Substitutions in a minibinder directed at Neuromedin U

A tryptophan, contacted by the binder's last strands, marks one flank of a site built mostly from β-strands. The target is Neuromedin U from a Gammaproteobacteria bacterium, and the binder has 72 residues. All structures, and all verdicts on whether binding rises, falls or holds, come from computation rather than measurement.

Target: MIPTASDDQLGSGKWSGGITAVALTQPKWGTMGILGRQLWSFAGDDDRADVSQLLIEPFANYNLDKGWFLITDIIITANWEAPSNQTWTIPIGGGIGRIYKIGKQAVNNRIEYYYNIEKPDAAPDWTWSFTFQFLFPK

Starting design: EKNYFFILFEIEEEEDDDDEDDEDNPPTGPVRRLIQTLIVNQILGDDDDPEYVVEPEIVIRPGPNRFEIEIQ

Co-folded model of the target and the binder:
């Protein structure tokens, strides 16, 4: 609780810049694409950690009947500031979900599971998630 | 079949480093929302047409105290 911290401690944040590119296509069976981003810090407080990160995210939805779908959303990252044995996180995996209506309300549910075939020591071997999302007509 | 290509340049200022681990942070929120919108409307859309708007997701995943719940 430090309401009177000096300007040197609370003066400026860290500025970062990046380039993001996305390409995707939607054939009749679903959606697939790839997102890439390189981010790095270039200004701000020297007390904050530098950032240099590549993100590569191939993704796909394979649509099934009655609103079901298979999904993969692979988020590959490289932290260029880390030692070489801690740089990459490379998951593999996917999940299944469904978009459906309860009465008039459309919802999206999915469950996903990913294994990190490459990762820093501190990261877990496996991840999972359960997602719920409301959808509204515009 | 529809094809989309996007290139975006971004500059961000971090005013408060909340000790988040940016290695997991998806830095591309608006682009991801756009992609989600295209995916959702492919599954729901086209019959009688309204375009759907996606809301933030409620996500449950493992965390320090068994489970984390995020709105994103």
């Amino acid at each position: 609780m430090i309401p009177t911290a000096s300007d040197d401690q609370l003066g400026s944040g860290k500025w970062s810049g990046g380039i993001t590119a996305v390409a995707l296509t939607q054939p009749k069976w679903g959606t697939m694409g790839i997102l890439g981003r390189q981010l790095w810090s270039f200004a701000g407080d020297d007390d904050r950690a530098d950032v240099s990160q590549l993100l590569i995210e191939p993704f796909a939805n394979y649509n099934l009947d009655k609103g079901w779908f298979l999904i993969t959303d692979i988020i590959i990252t490289a932290n260029w500031e880390a030692p070489s044995n801690q740089t990459w996180t490379i998951p593999i995996g996917g999940g299944i979900g469904r978009i459906y209506k309860i009465g008039k309300q459309a919802v999206n549910n999915r469950i996903e599971y990913y294994y990190n075939i490459e990762k820093p020591d501190a990261a877990p071997d496996w991840t999972w998630s359960f997602t719920f999302q409301f959808l509204f007509p515009k | 079949e529809k094809n989309y290509f996007f290139i975006l340049f971004e500059i961000e200022e971090e005013e408060d480093d909340d000790d988040e681990d940016d290695e997991d942070n998806p830095p591309t929120g608006p682009v991801r929302r756009l992609i989600q919108t295209l995916i959702v409307n492919q599954i729901l859309g086209d019959d009688d047409d309204p375009e759907y708007v996606v809301e933030p997701e409620i996500v449950i995943r493992p965390g320090p105290n068994r489970f984390e719940i995020e709105i994103q």

Binder strand 1 pairs with target K14 to Q26, while strands 2 and 3 follow the target's C-terminal strand near W128 to K138. Between them, a binder helix lies across the sheet. Every substitution is made in the binder and compared with the parent sequence, the best design up to that step.

Step 1. T28Y, Q36D and Q42N are made together. Loop residue T28 grazes the target. In the helix, Q36 hydrogen-bonds to target Q133, and Q42 to target T31, N63 and the P27 and G30 backbone. Predicted affinity is lower. Y28 gains contacts with target L35, L55 and E57, but D36 has no steady partner and N42 keeps only the N63 hydrogen bond. Binder E55 also loses its backbone bonds, so weakened strand pairing may contribute.

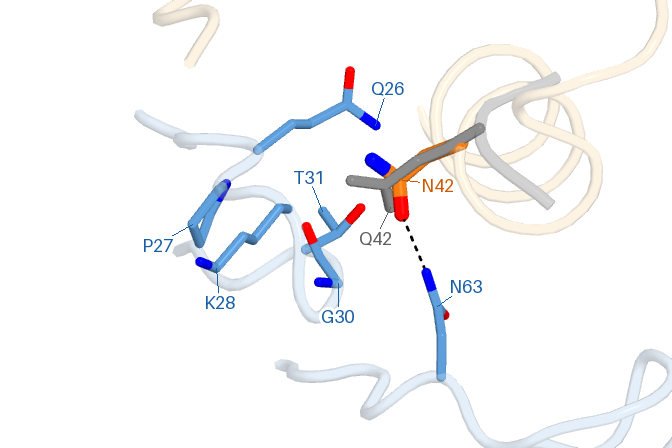
Q42N near target Q26, G30, T31 and N63, with the old side chain gray, the new one orange and target residues blue. Throughout, dashed lines are the polar contacts of just the one model drawn; some don't hold up in repeat predictions, and the text doesn't count them.

Step 2. E1P, L8A and I39E alter the N-terminus, strand 1 and helix. E1 contacts target T25 and P27, L8 pairs with the target T20 backbone, and I39 rests on target T31 and N61. The modelled interface improves, and all three are carried forward. P1 loses the T25 hydrogen bond, the other contacts persist, and binder T28 now meets target R37. Glutamate may suit the polar surroundings of position 39, but no substitution can be credited individually.

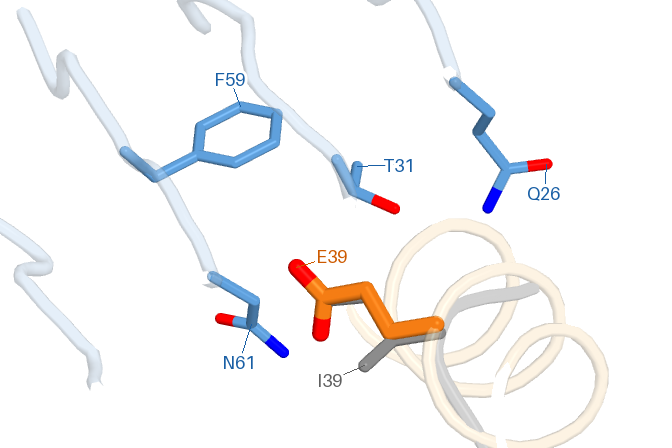
I39E beside target Q26, T31, F59 and N61.

Step 3. I7P and E10S in strand 1 accompany Q36L. I7 brushes target I19 to A21, E10 hydrogen-bonds to target G18 and T20, and Q36 to target Q133. The predicted effect is strongly negative, and the binder cannot be placed reliably. Proline lacks a backbone NH and could disrupt the strand, though the other substitutions may share responsibility.

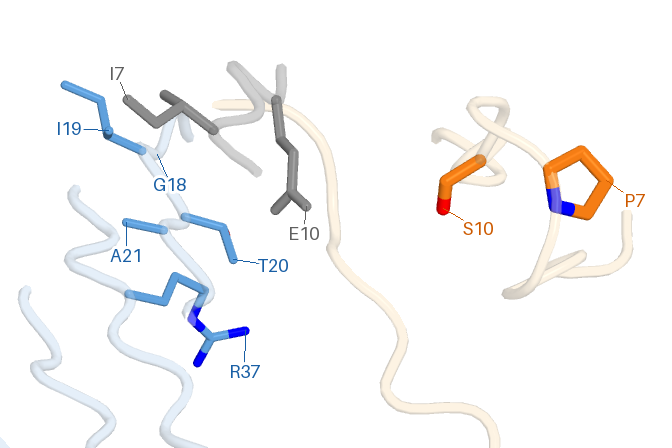
E10S and I7P, laid onto the parent's pose near target G18 to A21 and R37.

Step 4. N3L, A8V and I58Y all fall in strands. N3 hydrogen-bonds to target T25, A8 pairs with target T20, and I58 both pairs with and leans on target F132. The variant scores below the parent sequence. V8 and Y58 keep their pairing, but L3 cannot make the side-chain bond, and Y58 lies against target F134 instead. Binder K2 loses its pairing with target Q26, and packing on target W128 is lost, suggesting that both flanks loosen.

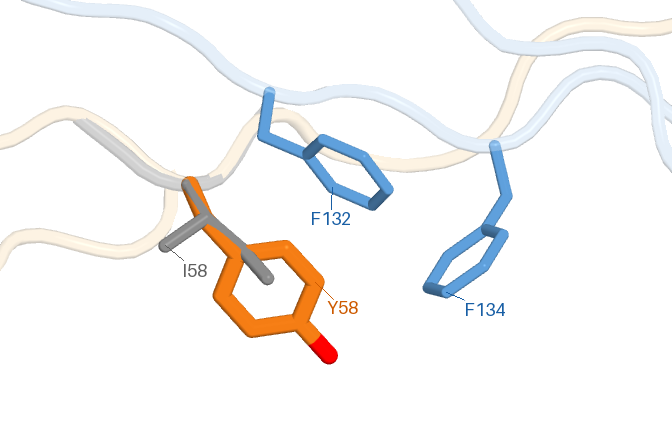
I58Y with target F132 and F134.

Step 5. E14L replaces the residue closing strand 1, which pairs with and lies against target K14. Predicted affinity is essentially unchanged, and the parent sequence stays. L14 preserves the pairing and adds contact with target S16 and V51, without evident benefit.

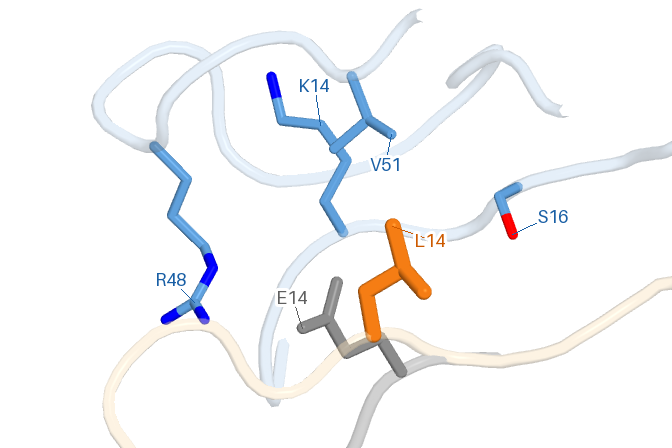
E14L among target K14, S16, R48 and V51.

Step 6. Q42N is combined with E51P and V53E, at the entry to strand 2. Q42 bonds to the target around T31 and N63, E51 forms a salt bridge and backbone bond with target K138, and V53 pairs with target F136. The predicted effect is neutral. The salt bridge and most hydrogen bonds at position 42 disappear, yet both backbone pairings survive and probably matter more.

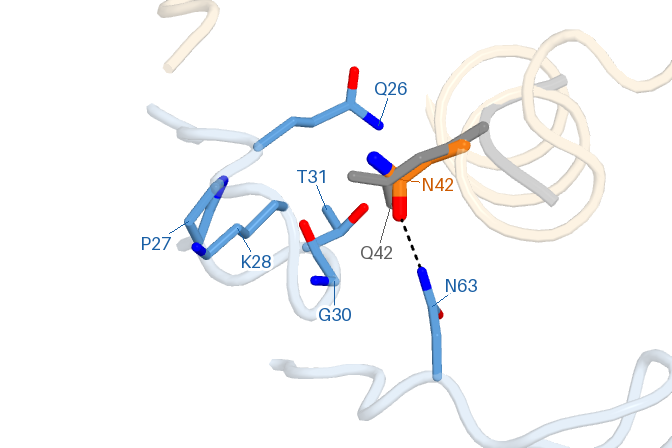
Q42N near target P27, G30, T31 and N63.

Step 7. P62I changes a strand 3 proline that sits against target W128. It is predicted to stabilize the complex and joins the parent sequence. I62 forms a backbone hydrogen bond with W128, so restoring the NH that proline lacks plausibly extends the strand pairing. Farther away, binder E10 and E14 gain salt bridges to target R37 and R48, while binder I58 and I60 lose some packing.

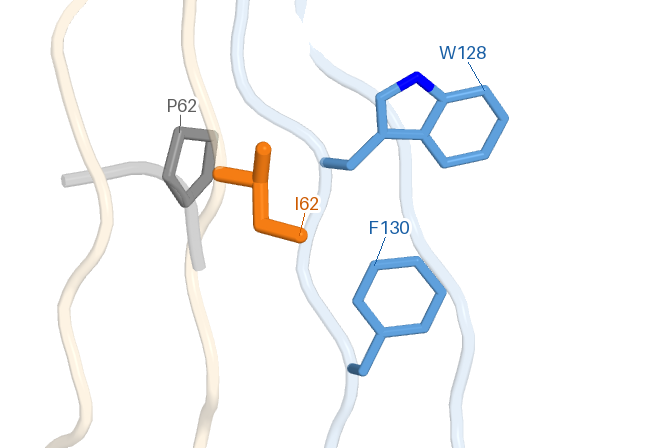
P62I beside target W128 and F130.

Step 8. Q36E puts an acid in place of the helix amide that bonds to target Q133. The modelled interface deteriorates. E36 retains that bond, so its own contacts do not explain the result, although the distant bridge from binder E14 to target R48 is lost. Negative charge may be unwelcome here, which would also fit Q36D in step 1.

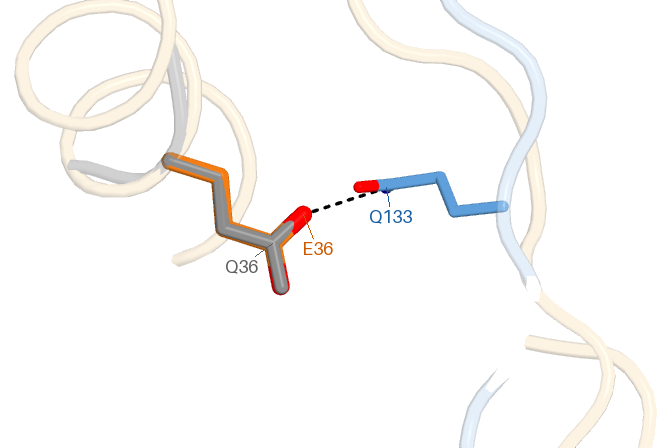
Q36E facing target Q133.

Step 9. K2R exchanges basic residues early in strand 1, where the K2 backbone bonds to target T25 and Q26. The variant scores level with the parent sequence. R2 makes the same bonds, as expected for contacts that use the main chain.

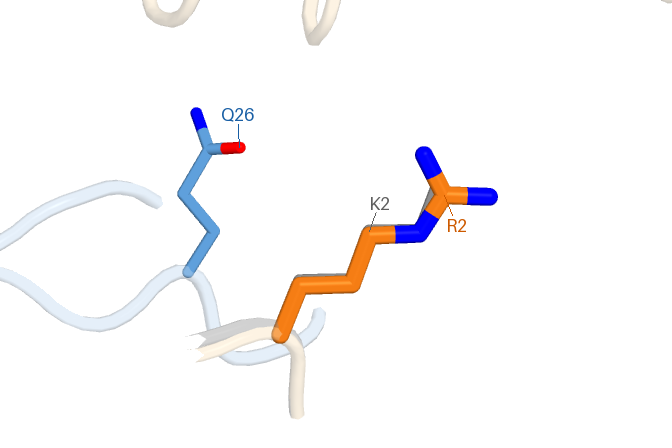
K2R next to target Q26.

Step 10. F6L, V54I and G63S affect strands 1, 2 and 3. F6 pairs with and covers target V22, V54 rests on target L135, and G63 skims target W126. Together they are predicted to destabilize the complex. L6 keeps its contacts and S63 adds hydrogen bonds to target W126 and T127, but I54 hardly reaches L135 and binder E55 leaves the target F134 side chain. Poorer packing around strand 2 may outweigh the new bonds.

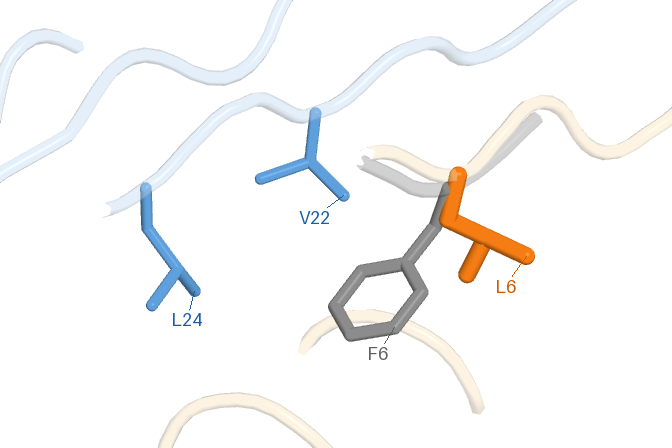
F6L over target V22 and L24.

Step 11. D47N neutralizes a loop residue with no lasting target contact. Predicted affinity holds steady. N47 likewise finds no partner, so charge here seems to matter little.

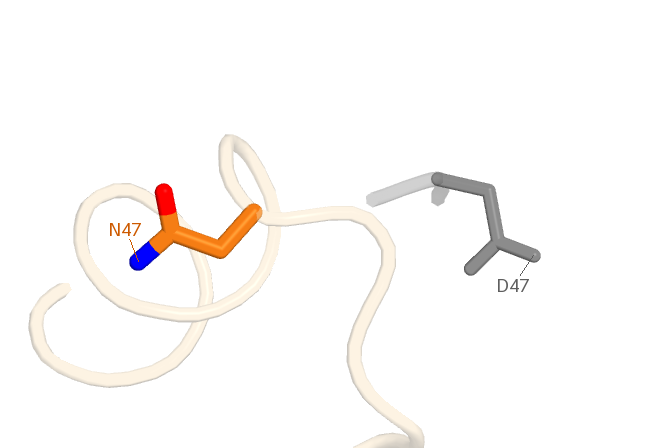
D47N, with the old binder laid onto the new pose and no target residue close enough to draw.

Step 12. Q42N is made alone, shortening the helix side chain that bonds to target P27, G30, T31 and N63. The modelled interface is about as good as before. N42 still lies against target Q26 and G30 but bonds only to N63. The other bonds appear dispensable, and the decline in step 1 probably involves the accompanying substitutions.

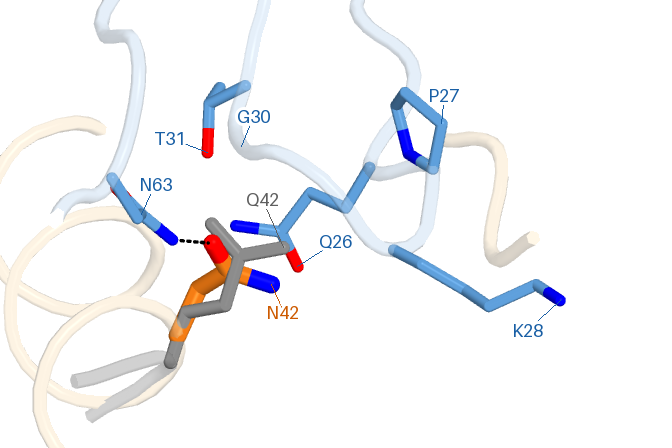
Q42N amid target Q26 to K28, G30, T31 and N63.

Step 13. D16E lengthens a loop residue that forms a salt bridge with target R48. The predicted effect is negligible. E16 keeps the bridge while approaching the like-charged target D45, so its extra reach seems to offer no net advantage.

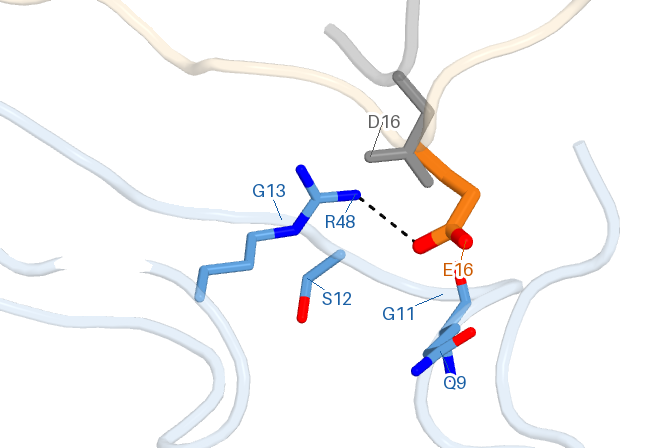
D16E near target Q9, G11 to G13 and R48.

Step 14. Q42N is joined by Y52L and E55K. Q42 bonds around target T31 and N63. Y52, in strand 2, hydrogen-bonds to target K101 and covers target A106 and L135 to P137, while loop residue E55 makes backbone bonds to target Q133 and F134. The variant scores below the parent sequence. N42 still bonds to N63, but L52 touches only L135, K55 scarcely meets the target, and binder E57 loses its bridge to target R110. Since Q42N alone is neutral, the loss probably involves position 52, position 55 or both.

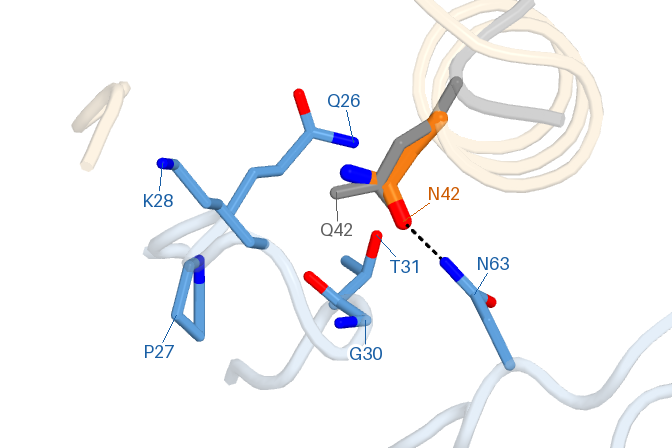
Q42N with target Q26, G30, T31 and N63.

Step 15. E13M replaces a strand 1 residue lying against target W15. Predicted affinity is comparable to that of the parent sequence. M13 keeps the contact and also reaches target G13, but a more hydrophobic side chain apparently adds little.

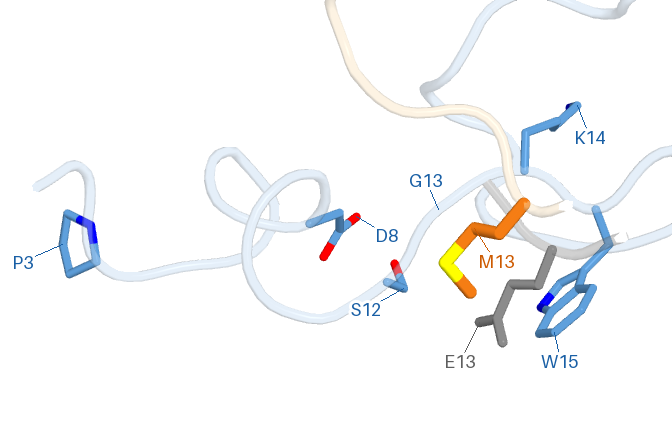
E13M near target S12 to W15.

Step 16. E14W, Q36G and I58V span strand 1, the helix and strand 3. E14 pairs with target K14 and forms a salt bridge with target R48, Q36 bonds to target Q133, and I58 pairs with target F132. Predicted affinity is far lower, and no dependable binding mode emerges. Glycine could weaken the helix while removing the Q133 bond, and tryptophan may be too bulky where leucine was tolerated, but the causes cannot be separated.

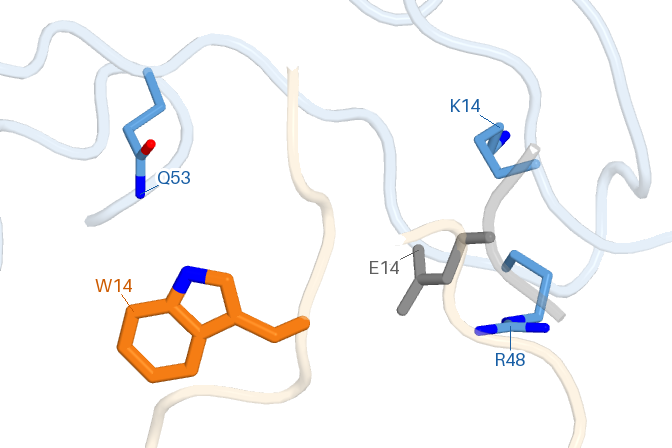
E14W, laid onto the parent's pose near target K14, R48 and Q53.

The best design overall is that of step 7, carrying E1P, L8A, I39E and P62I. It scores far above the starting design, and its interface is predicted with confidence.

Final design: PKNYFFIAFEIEEEEDDDDEDDEDNPPTGPVRRLIQTLEVNQILGDDDDPEYVVEPEIVIRIGPNRFEIEIQ

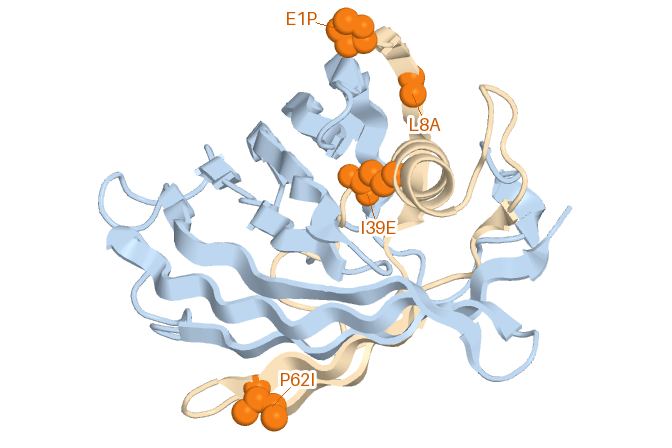
The final complex, with the target pale blue, the binder pale orange and side chains that differ from the start as orange spheres.

The predictions favor a binder that pairs with the target's backbone on both flanks, including an NH at binder position 62 for target W128. Between the strands, hydrophobic I35, V40, I43 and L44 cover a target surface formed by V22, L24, F59, F69, I99 and L135, although their alternatives are untested. Acidic E10, E14, D16 and E57 meet target R37, R48 and R110.

The models prefer neutral glutamine at binder position 36, facing target Q133. Less directly, they support keeping N3, Y52, V54, E55 and I58, each replaced only in combination. Binder positions 2, 13, 14, 16, 42 and 47 accept the single substitutions tried, without predicted gain. The changes to avoid are an acid at position 36, proline where a strand needs its NH, and substitutions that pull the binder away from target Q133 to P137.